Scientist: The target is a cupin domain-containing protein from Flavobacteriaceae: MKVYNFWRPIVISLIILLLFSCKSKNETKPTITTLLETSESWNGNQLPNYLKGKPEVTILKVVIPSKTKLAIHKHSVINAAVVLKGELSVITEQKDTLHIKTGDAFTEVVDTWHYGINNGNVPAELIVFYAGVEGVPNTTAKQVE

The starting antibody Fv, numbered sequentially along each chain, is: VH: EVQLQQSGAELVKPGASVKLSCTASGFTFRISNIHWVKQRPEQGLEWIGRIINQINKAKYDPKFQGKATITADTSSNTAYLQLSSLTSEDTAVYYCARAGRKNYWGQGTTLTVSS VL: DIVLTQSQKFMSTSVGDRVSVTCKASQNVDNYFAWYQQKPGQSPKALIYSATYRASGVPDRFTGSGSGTDFTLTISNVQSEDLAEYFCQQSSSNVFTFGGGTKLEIK

Backbone model:
């Protein structure tokens, strides 16, 4: 006849209590993480002052397929982005280079020719925010020669 | 709270090299830039350059190219200033600083170049 | 390099006075401009950023004004602890520069 081990129920109960305690602590408190706080673009150039005029805010979801190089362009307004998925490199004509991946945020260069390239194996997905003004284009493509 | 803790005073001989350090706390180092400034008596403040941590690239005043090398280690939140081929003109106090609205200056490192 | 000129190397004043420190830039720097205070034996401390905004903890008696090429730091109701050297600085270009400094003496 086997004697029942009295300690087994206590151990199981302690494990359950520990799991609930950890879970409760994490679920009840909001957290704030600063992804970006700057007056400069990612390459260290000063951002321009905000343009005056009637505001026109634009938010884009941009999907860049794997192994894809975008056309060279520039922005006339302050813009920022967050990478939701994948990775991207941003390169200026002066060869300043930013490498970004999931969770990274950055302020894009302004009035500076640049392009993005996804050398990764999955699509890159970004949310892009433009602090624009009505009548001012957010993006200008470089003329191909 | 923002802090920039600099390495201690250095006494070095002409022709040598020295590497000064600046350890940051109280802000996100990886997305910040750290500046280096030289101050000699009666010469005021001279901007040497900065490290742009997000792209790991230093930019310099042309007067310090070849003299100064600025680097950073984001794993230790530490920026470095290396000075080469030291002369008596390199004798100064060297500051690291975070610029902008949340600016802060380190306590300074005194470098003395003497034979 | 953008040259910043502080034509007043030394200034003398009394407690309660109003003083103005000037700085001229060799080219337009818009509002990419700052003022620093350095008390004897201390590191520089930011007073004004973006030409007109006081840094955290800076008393209301410090006021920055100007834009473009002509900038002024005004200290109203000068206090004995305002004994310091004051530097202007521009961040408009990739190469930052400082003014030569203005030493404020309190009688």
């Amino acid at each position: 006849m086997k004697v029942y081990n009295f300690w087994r129920p206590i151990v199981i109960s302690l494990i359950i209590l520990l799991l609930f305690s950890c879970k409760s602590k994490n679920e009840t408190k909001p957290t704030i993480t600063t992804l970006l706080e700057t007056s400069e673009s990612w390459n260290g150039n000063q951002l321009p002052n905000y343009l005056k005029g009637k505001p026109e805010v634009t938010i884009l979801k941009v999907v860049i397929p794997s192994k894809t190089k975008l056309a060279i362009h520039k922005h006339s307004v302050i813009n920022a982005a967050v990478v939701l998925k994948g990775e991207l490199s941003v390169i200026t004509e002066q060869k300043d280079t930013l490498h970004i991946k999931t969770g990274d945020a950055f302020t894009e260069v302004v009035d500076t020719w640049h392009y993005g390239i996804n050398n990764g194996n999955v699509p890159a997905e970004l949310i892009v925010f433009y602090a624009g003004v009505e009548g001012v284009p957010n993006t200008t493509a470089k003329q191909v020669e | 709270e923002v802090q920039l803790q600099q390495s201690g005073a250095e006494l070095v001989k002409p022709g040598a090299s020295v590497k000064l350090s600046c350890t940051a706390s109280g802000f996100t180092f990886r997305i910040s830039n750290i500046h280096w400034v030289k101050q000699r008596p009666e010469q005021g403040l001279e901007w040497i350059g900065r490290i742009i941590n997000q792209i790991n690239k230093a930019k310099y005043d042309p007067k310090f190219q070849g003299k100064a090398t600025i680097t950073a280690d984001t794993s230790s939140n530490t920026a470095y200033l290396q000075l080469s081929s030291l002369t008596s003109e390199d004798t100064a106090v060297y500051y690291c600083a975070r610029a902008g609205r949340k600016n802060y200056w380190g306590q300074g490192t005194t470098l003395t170049v003497s034979s | 390099d953008i040259v910043l000129t502080q034509s007043q190397k030394f200034m003398s004043t009394s407690v309660g006075d109003r003083v103005s420190v000037t700085c001229k830039a060799s080219q337009n720097v818009d509002n990419y401009f700052a003022w620093y205070q350095q008390k004897p034996g201390q590191s520089p401390k930011a007073l004004i950023y973006s030409a007109t905004y006081r840094a955290s903890g800076v008393p209301d008696r410090f006021t920055g004004s100007g834009s473009g090429t002509d900038f002024t730091l005004t200290i109203s109701n000068v206090q004995s602890e305002d004994l310091a050297e004051y530097f202007c600085q521009q961040s408009s270009s990739n190469v930052f520069t400082f003014g030569g400094g203005t030493k404020l003496e309190i009688k």

Colleague: All structures and outcomes here are computed predictions, not measurements.

Scientist: Would heavy Q54->M + light N94->D make the binder better?

Colleague: Probably, yes, and this candidate becomes the template. Heavy Q54 packs on target L98 and hydrogen-bonds to the A105 backbone. Methionine gives up that bond but reaches target W42 and F106 as well, a greasy patch that plausibly suits it. Light 94 only grazes target N45 either way.

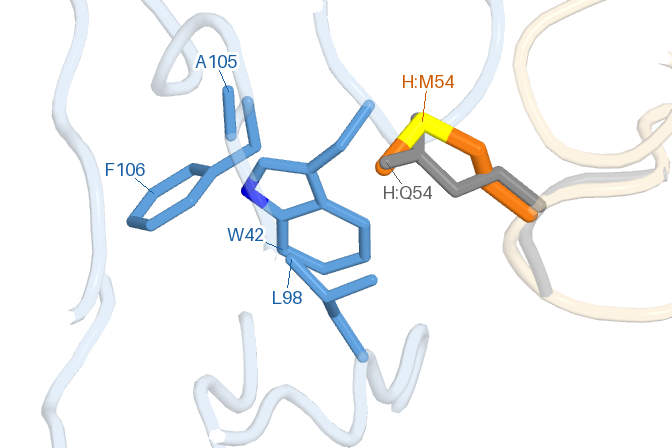
Heavy Q54->M near target W42, L98, A105 and F106, with the old side chain gray, the new one orange and the target blue. Each close-up shows one of several predicted models, with close polar atoms joined by dashes; a bond that most other predictions lack is treated as absent in the text.

Scientist: Assess whether heavy R30->F + heavy R50->Q + light N31->M damages binding.

Colleague: It does; predicted binding suffers badly, and no reliable pose emerges. In the template, heavy R30 forms a salt bridge with target D104, while heavy R50 pairs with target E40 and bonds to the G44 backbone. Removing positive charges opposite these acids may be the cost. Light N31 hardly meets the target.

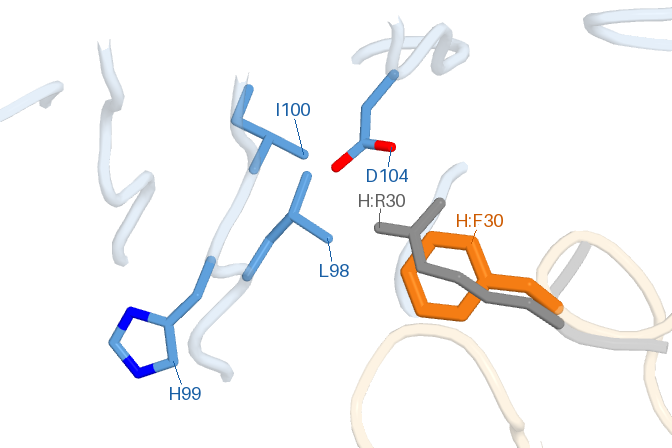
Heavy R30->F near target L98, I100 and D104.

Scientist: Does heavy R50->L + heavy I55->L + light Y32->L gain or lose affinity against the template?

Colleague: It loses much of its predicted affinity, with no dependable pose. Leucine cannot supply heavy R50's polar contacts or light Y32's hydrogen bonds to the backbone of target L47 and N49. It also branches differently from heavy I55, which rests on target W42, N43 and L98.

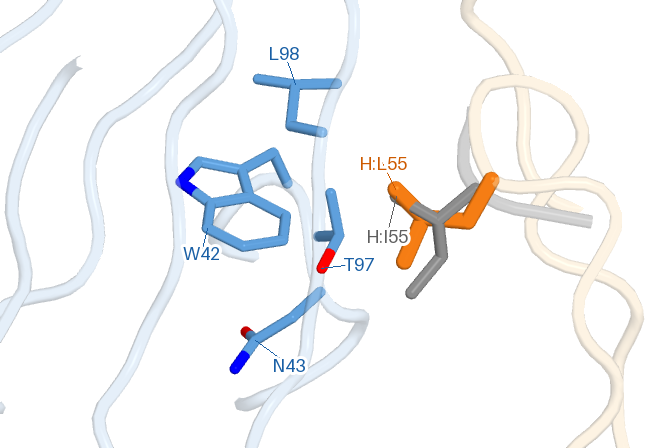
Heavy I55->L near target W42, N43 and L98.

Scientist: What would you expect heavy R50->Y + light N31->M + light F96->Y to do to binding strength?

Colleague: Probably weaken it greatly; the pose becomes uncertain. Light N31 and F96 merely brush the target, so suspicion falls on losing heavy R50's hold on target E40 and G44.

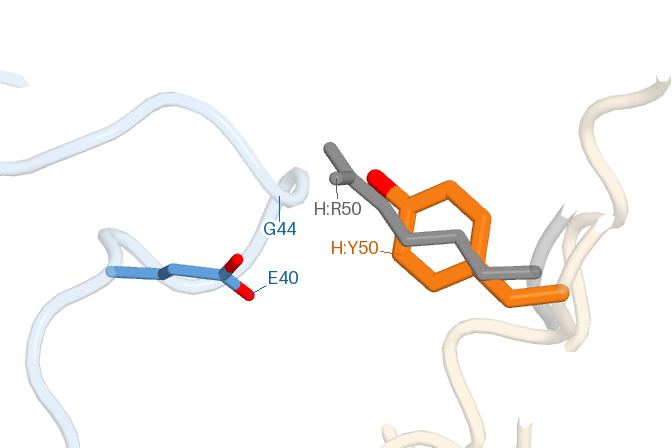
Heavy R50->Y near target E40 and G44.

Scientist: Would heavy T28->N + heavy I31->Q + light F96->Y improve the binder?

Colleague: Probably, yes, so this is the new template. Heavy Q31 keeps isoleucine's packing on target L36 and adds a hydrogen bond to the L35 backbone, while light Y96 bonds to target Q46. These polar additions may outweigh heavy M54 slipping off target W42 and heavy 28 losing its faint touch on target T34. Light F96->Y evidently doesn't spoil every candidate carrying it.

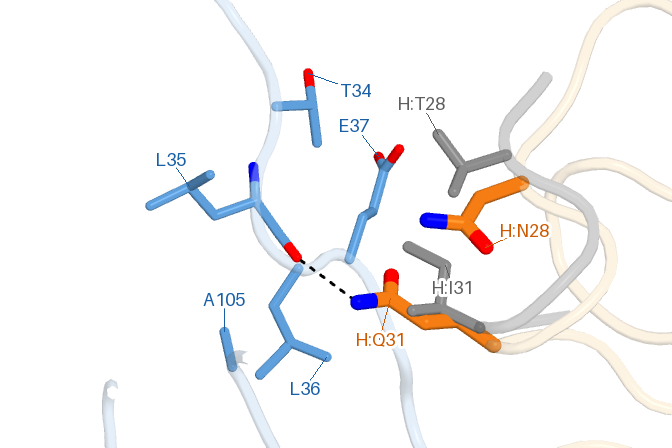
Heavy I31->Q + heavy T28->N near target T34, L35 and L36.

Scientist: Does heavy M54->R + heavy A99->L + heavy G100->L + light Y96->W damage binding?

Colleague: It doesn't; predicted binding improves, and all four mutations enter the template. Heavy R54 packs on target L98 and restores the A105 backbone bond. Heavy L100 lies against target E40 and Q46, where glycine made no lasting contact, and heavy K102 gains a bond to the target E37 backbone. Those gains seem to offset light W96 dropping the bond to target Q46 and heavy Q31 leaving target L36. Heavy 99 stays out of contact.

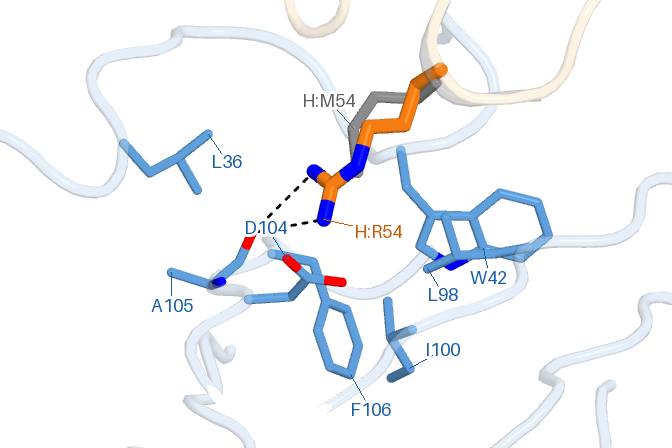
Heavy M54->R near target L98, A105 and F106.

Scientist: Does heavy R50->P + heavy R54->T + heavy L100->I + light Y32->P gain or lose affinity?

Colleague: The predicted loss is large, with no trustworthy pose. Heavy R50, heavy R54 and light Y32 all bond to target backbone, which proline or a short threonine is unlikely to reproduce. Prolines may also distort the loops, and isoleucine reshapes the side chain facing target E40 and Q46.

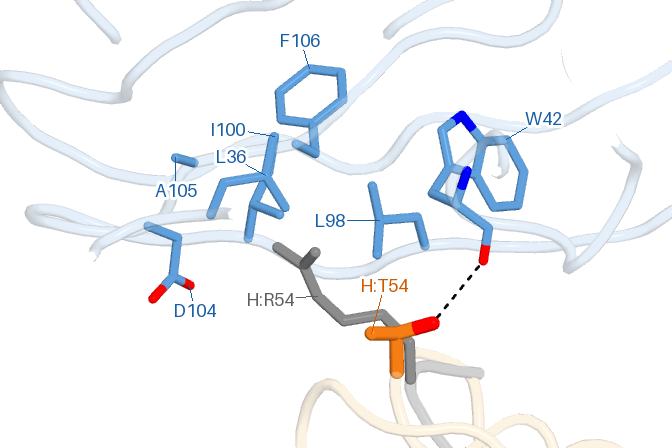
Heavy R54->T near target L98, A105 and F106.

Scientist: What should heavy R54->F + heavy K59->Q + heavy L100->V + light Y32->F do to binding?

Colleague: Probably weaken it, so the template stands. Heavy F54 trades the target A105 bond for packing across W42, L98 and F106. Heavy Q59 loses lysine's salt bridge to target D96, and the shorter heavy V100 loses steady contact. Light F32 still packs on target Q46 but, lacking the hydroxyl, drops the backbone bonds. Salt bridges regained by heavy R30 and R50 apparently cannot compensate.

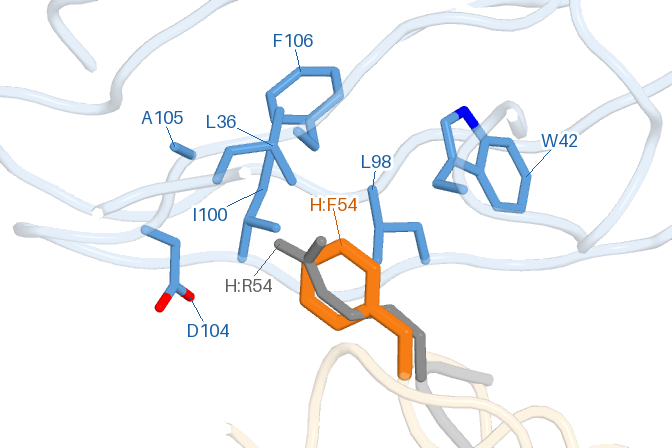
Heavy R54->F near target W42, L98 and F106.

Scientist: Would heavy K57->R + light A55->Q + light D94->N make a better binder?

Colleague: Probably, yes, and it takes over as the template. Heavy R57 keeps the salt bridge to target D96, packs against it, and bonds to the backbone of target Q94 and K95. Arginine's broad, donor-rich tip is the likeliest explanation, since light 55 makes no steady contact and light 94 still only skims target N45. Heavy K59 also picks up a bond to the target N43 backbone.

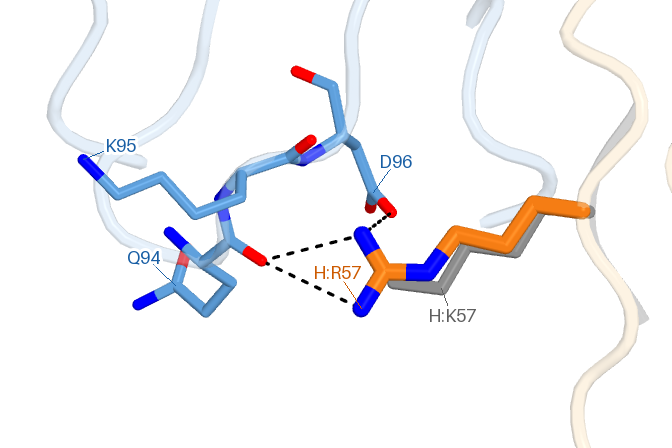
Heavy K57->R near target Q94, K95 and D96.

Scientist: Assess whether heavy I55->K + heavy L100->F harms binding.

Colleague: It does; predicted binding falls sharply and no pose is convincing, so we keep the template. Heavy I55 nestles among target W42, N43, D96, T97 and L98, where a long, charged lysine may fit poorly. Phenylalanine may also be too bulky for heavy L100's place against target E40 and Q46.

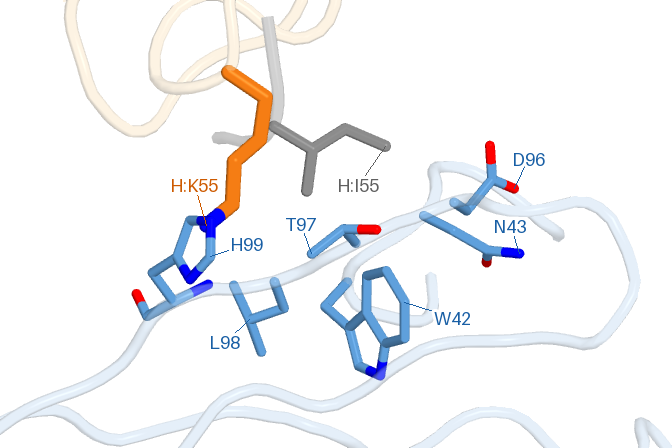
Heavy I55->K laid onto the template's pose, near target W42, N43, T97 and L98.

Scientist: Does affinity rise or fall with heavy I52->F + heavy K59->E + heavy K102->N?

Colleague: It is predicted to fall steeply, leaving the pose unresolved. Heavy E59 would turn a salt bridge with target D96 into repulsion, and heavy N102 lacks the charge that pairs with target E37. A ring at heavy 52 could crowd target N43 and G44, where isoleucine packs.

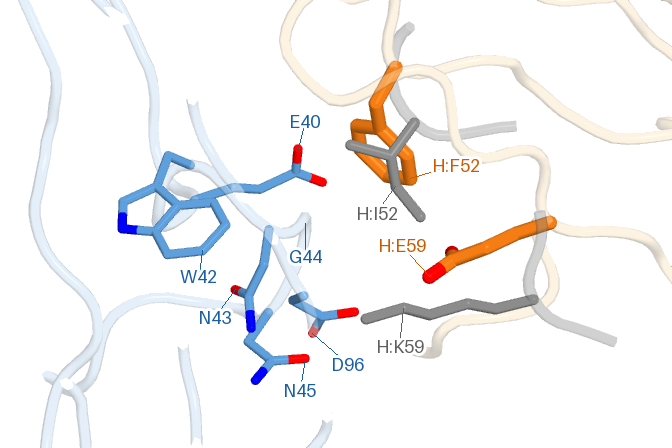
Heavy I52->F + heavy K59->E near target N43, G44 and D96.

Scientist: What do you expect from heavy I52->H + heavy R101->K + heavy K102->R + light Y32->W?

Colleague: Probably much weaker binding, without a credible pose. The heavy 101 and 102 swaps keep positive charge opposite target E37, so charge alone seems insufficient. Histidine changes the packing on target N43 and G44, and tryptophan lacks tyrosine's hydroxyl for the L47 and N49 backbone. The contacts can't single out a cause.

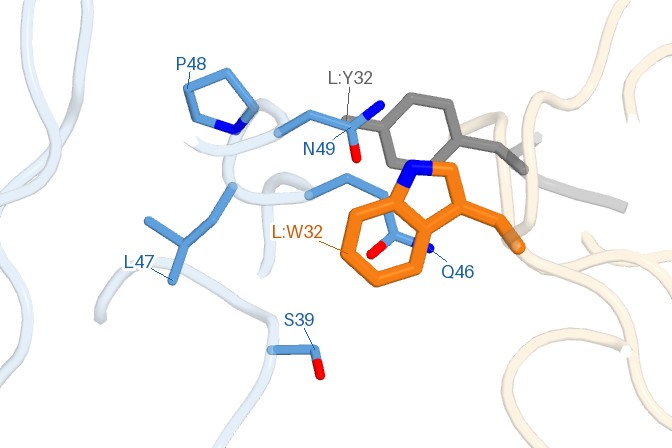
Light Y32->W near target Q46, L47 and N49.

Scientist: Would heavy N33->D + heavy L100->F + light Y32->N help?

Colleague: Probably not; it looks far worse. Heavy N33 hydrogen-bonds to target E40, whereas aspartate puts a like charge beside it. Heavy F100 shifts from target E40 and Q46 to S39, and light N32 keeps the Q46 packing without the backbone bonds. Heavy Q31 and R54 also lose their bonds to target L35 and A105, though R54 gains one to W42.

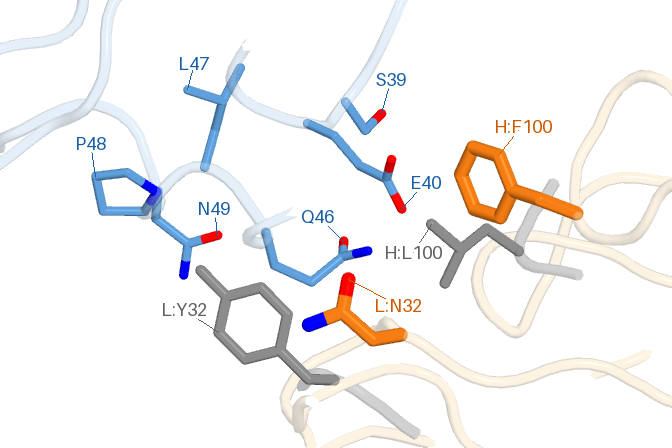
Light Y32->N + heavy L100->F near target S39, E40, Q46, L47 and N49.

Scientist: Is heavy I55->F + heavy R57->S + light N31->G damaging?

Colleague: It is; predicted binding suffers severely, and the placement is unreliable. Serine has neither the reach nor the charge for heavy R57's contacts with target Q94, K95 and D96. Phenylalanine may overfill heavy I55's niche, and glycine removes the side chain that bonds to target N49.

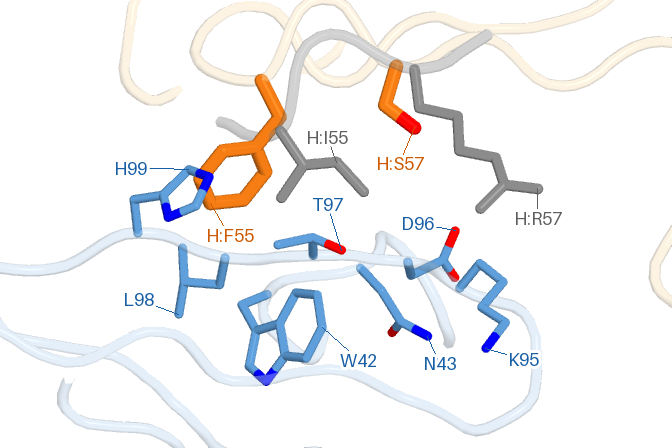
Heavy I55->F + heavy R57->S laid onto the template's pose, near target W42, K95, D96 and L98.

Scientist: Does heavy I55->L + heavy R57->A + light S91->R gain or lose affinity?

Colleague: It loses heavily in the prediction, with no settled pose. Alanine strips away heavy R57's salt bridge and backbone bonds, and arginine may crowd the spot where little light S91 bonds to target Q46. With these alongside, the subtler heavy I55->L can't be judged alone.

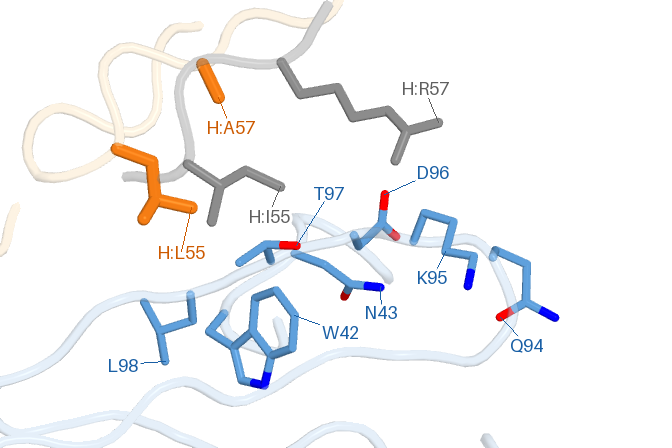
Heavy I55->L + heavy R57->A near target W42, Q94, K95, D96 and L98.

Scientist: What might heavy R50->F + heavy I55->R + light D30->T + light N31->S do to binding?

Colleague: Probably weaken it drastically; no firm pose is found. Phenylalanine cannot make heavy R50's bond to the target G44 backbone, and heavy R55 would bring bulk and charge between target W42 and L98. Serine may fall short of light N31's partner, target N49, while light D30 has no steady contact to lose.

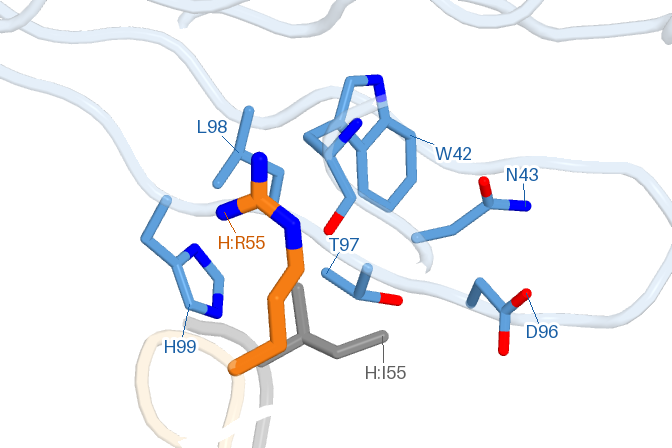
Heavy I55->R laid onto the template's pose, near target W42, N43 and L98.

Scientist: Which design comes out best, and what does this target want?

Colleague: The template formed by heavy K57->R + light A55->Q + light D94->N, which has a confidently modelled interface and is predicted to be far better than the start: VH: EVQLQQSGAELVKPGASVKLSCTASGFNFRQSNIHWVKQRPEQGLEWIGRIINRINRAKYDPKFQGKATITADTSSNTAYLQLSSLTSEDTAVYYCARLLRKNYWGQGTTLTVSS VL: DIVLTQSQKFMSTSVGDRVSVTCKASQNVDNYFAWYQQKPGQSPKALIYSATYRQSGVPDRFTGSGSGTDFTLTISNVQSEDLAEYFCQQSSSNVWTFGGGTKLEIK

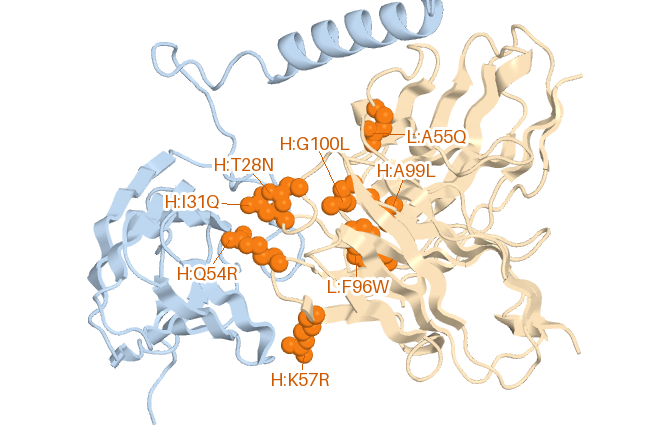
The final complex, with the target pale blue, the binder pale orange and side chains that differ from the start as orange spheres.

Colleague: The predictions favor positive charge opposite the target's acids: heavy R57 and K59 at D96, and heavy R101 and K102 at E37. They favor hydrogen bonds to exposed target backbone from heavy Q31, R50 and R54 and light Y32, with neutral polar partners at heavy N33, light N31 and light S91 for target E40, N49 and Q46. Medium aliphatic side chains supply the packing: heavy I52 on target N43 and G44, heavy I55 against W42 and L98, and heavy L100 on E40 and Q46.

They disfavor acids facing target E40 or D96, and rings or charges in place of those aliphatic residues. Every candidate replacing heavy R50, I52 or I55, or light Y32, fares worse, although mutations always come in groups, so each position's role remains an inference.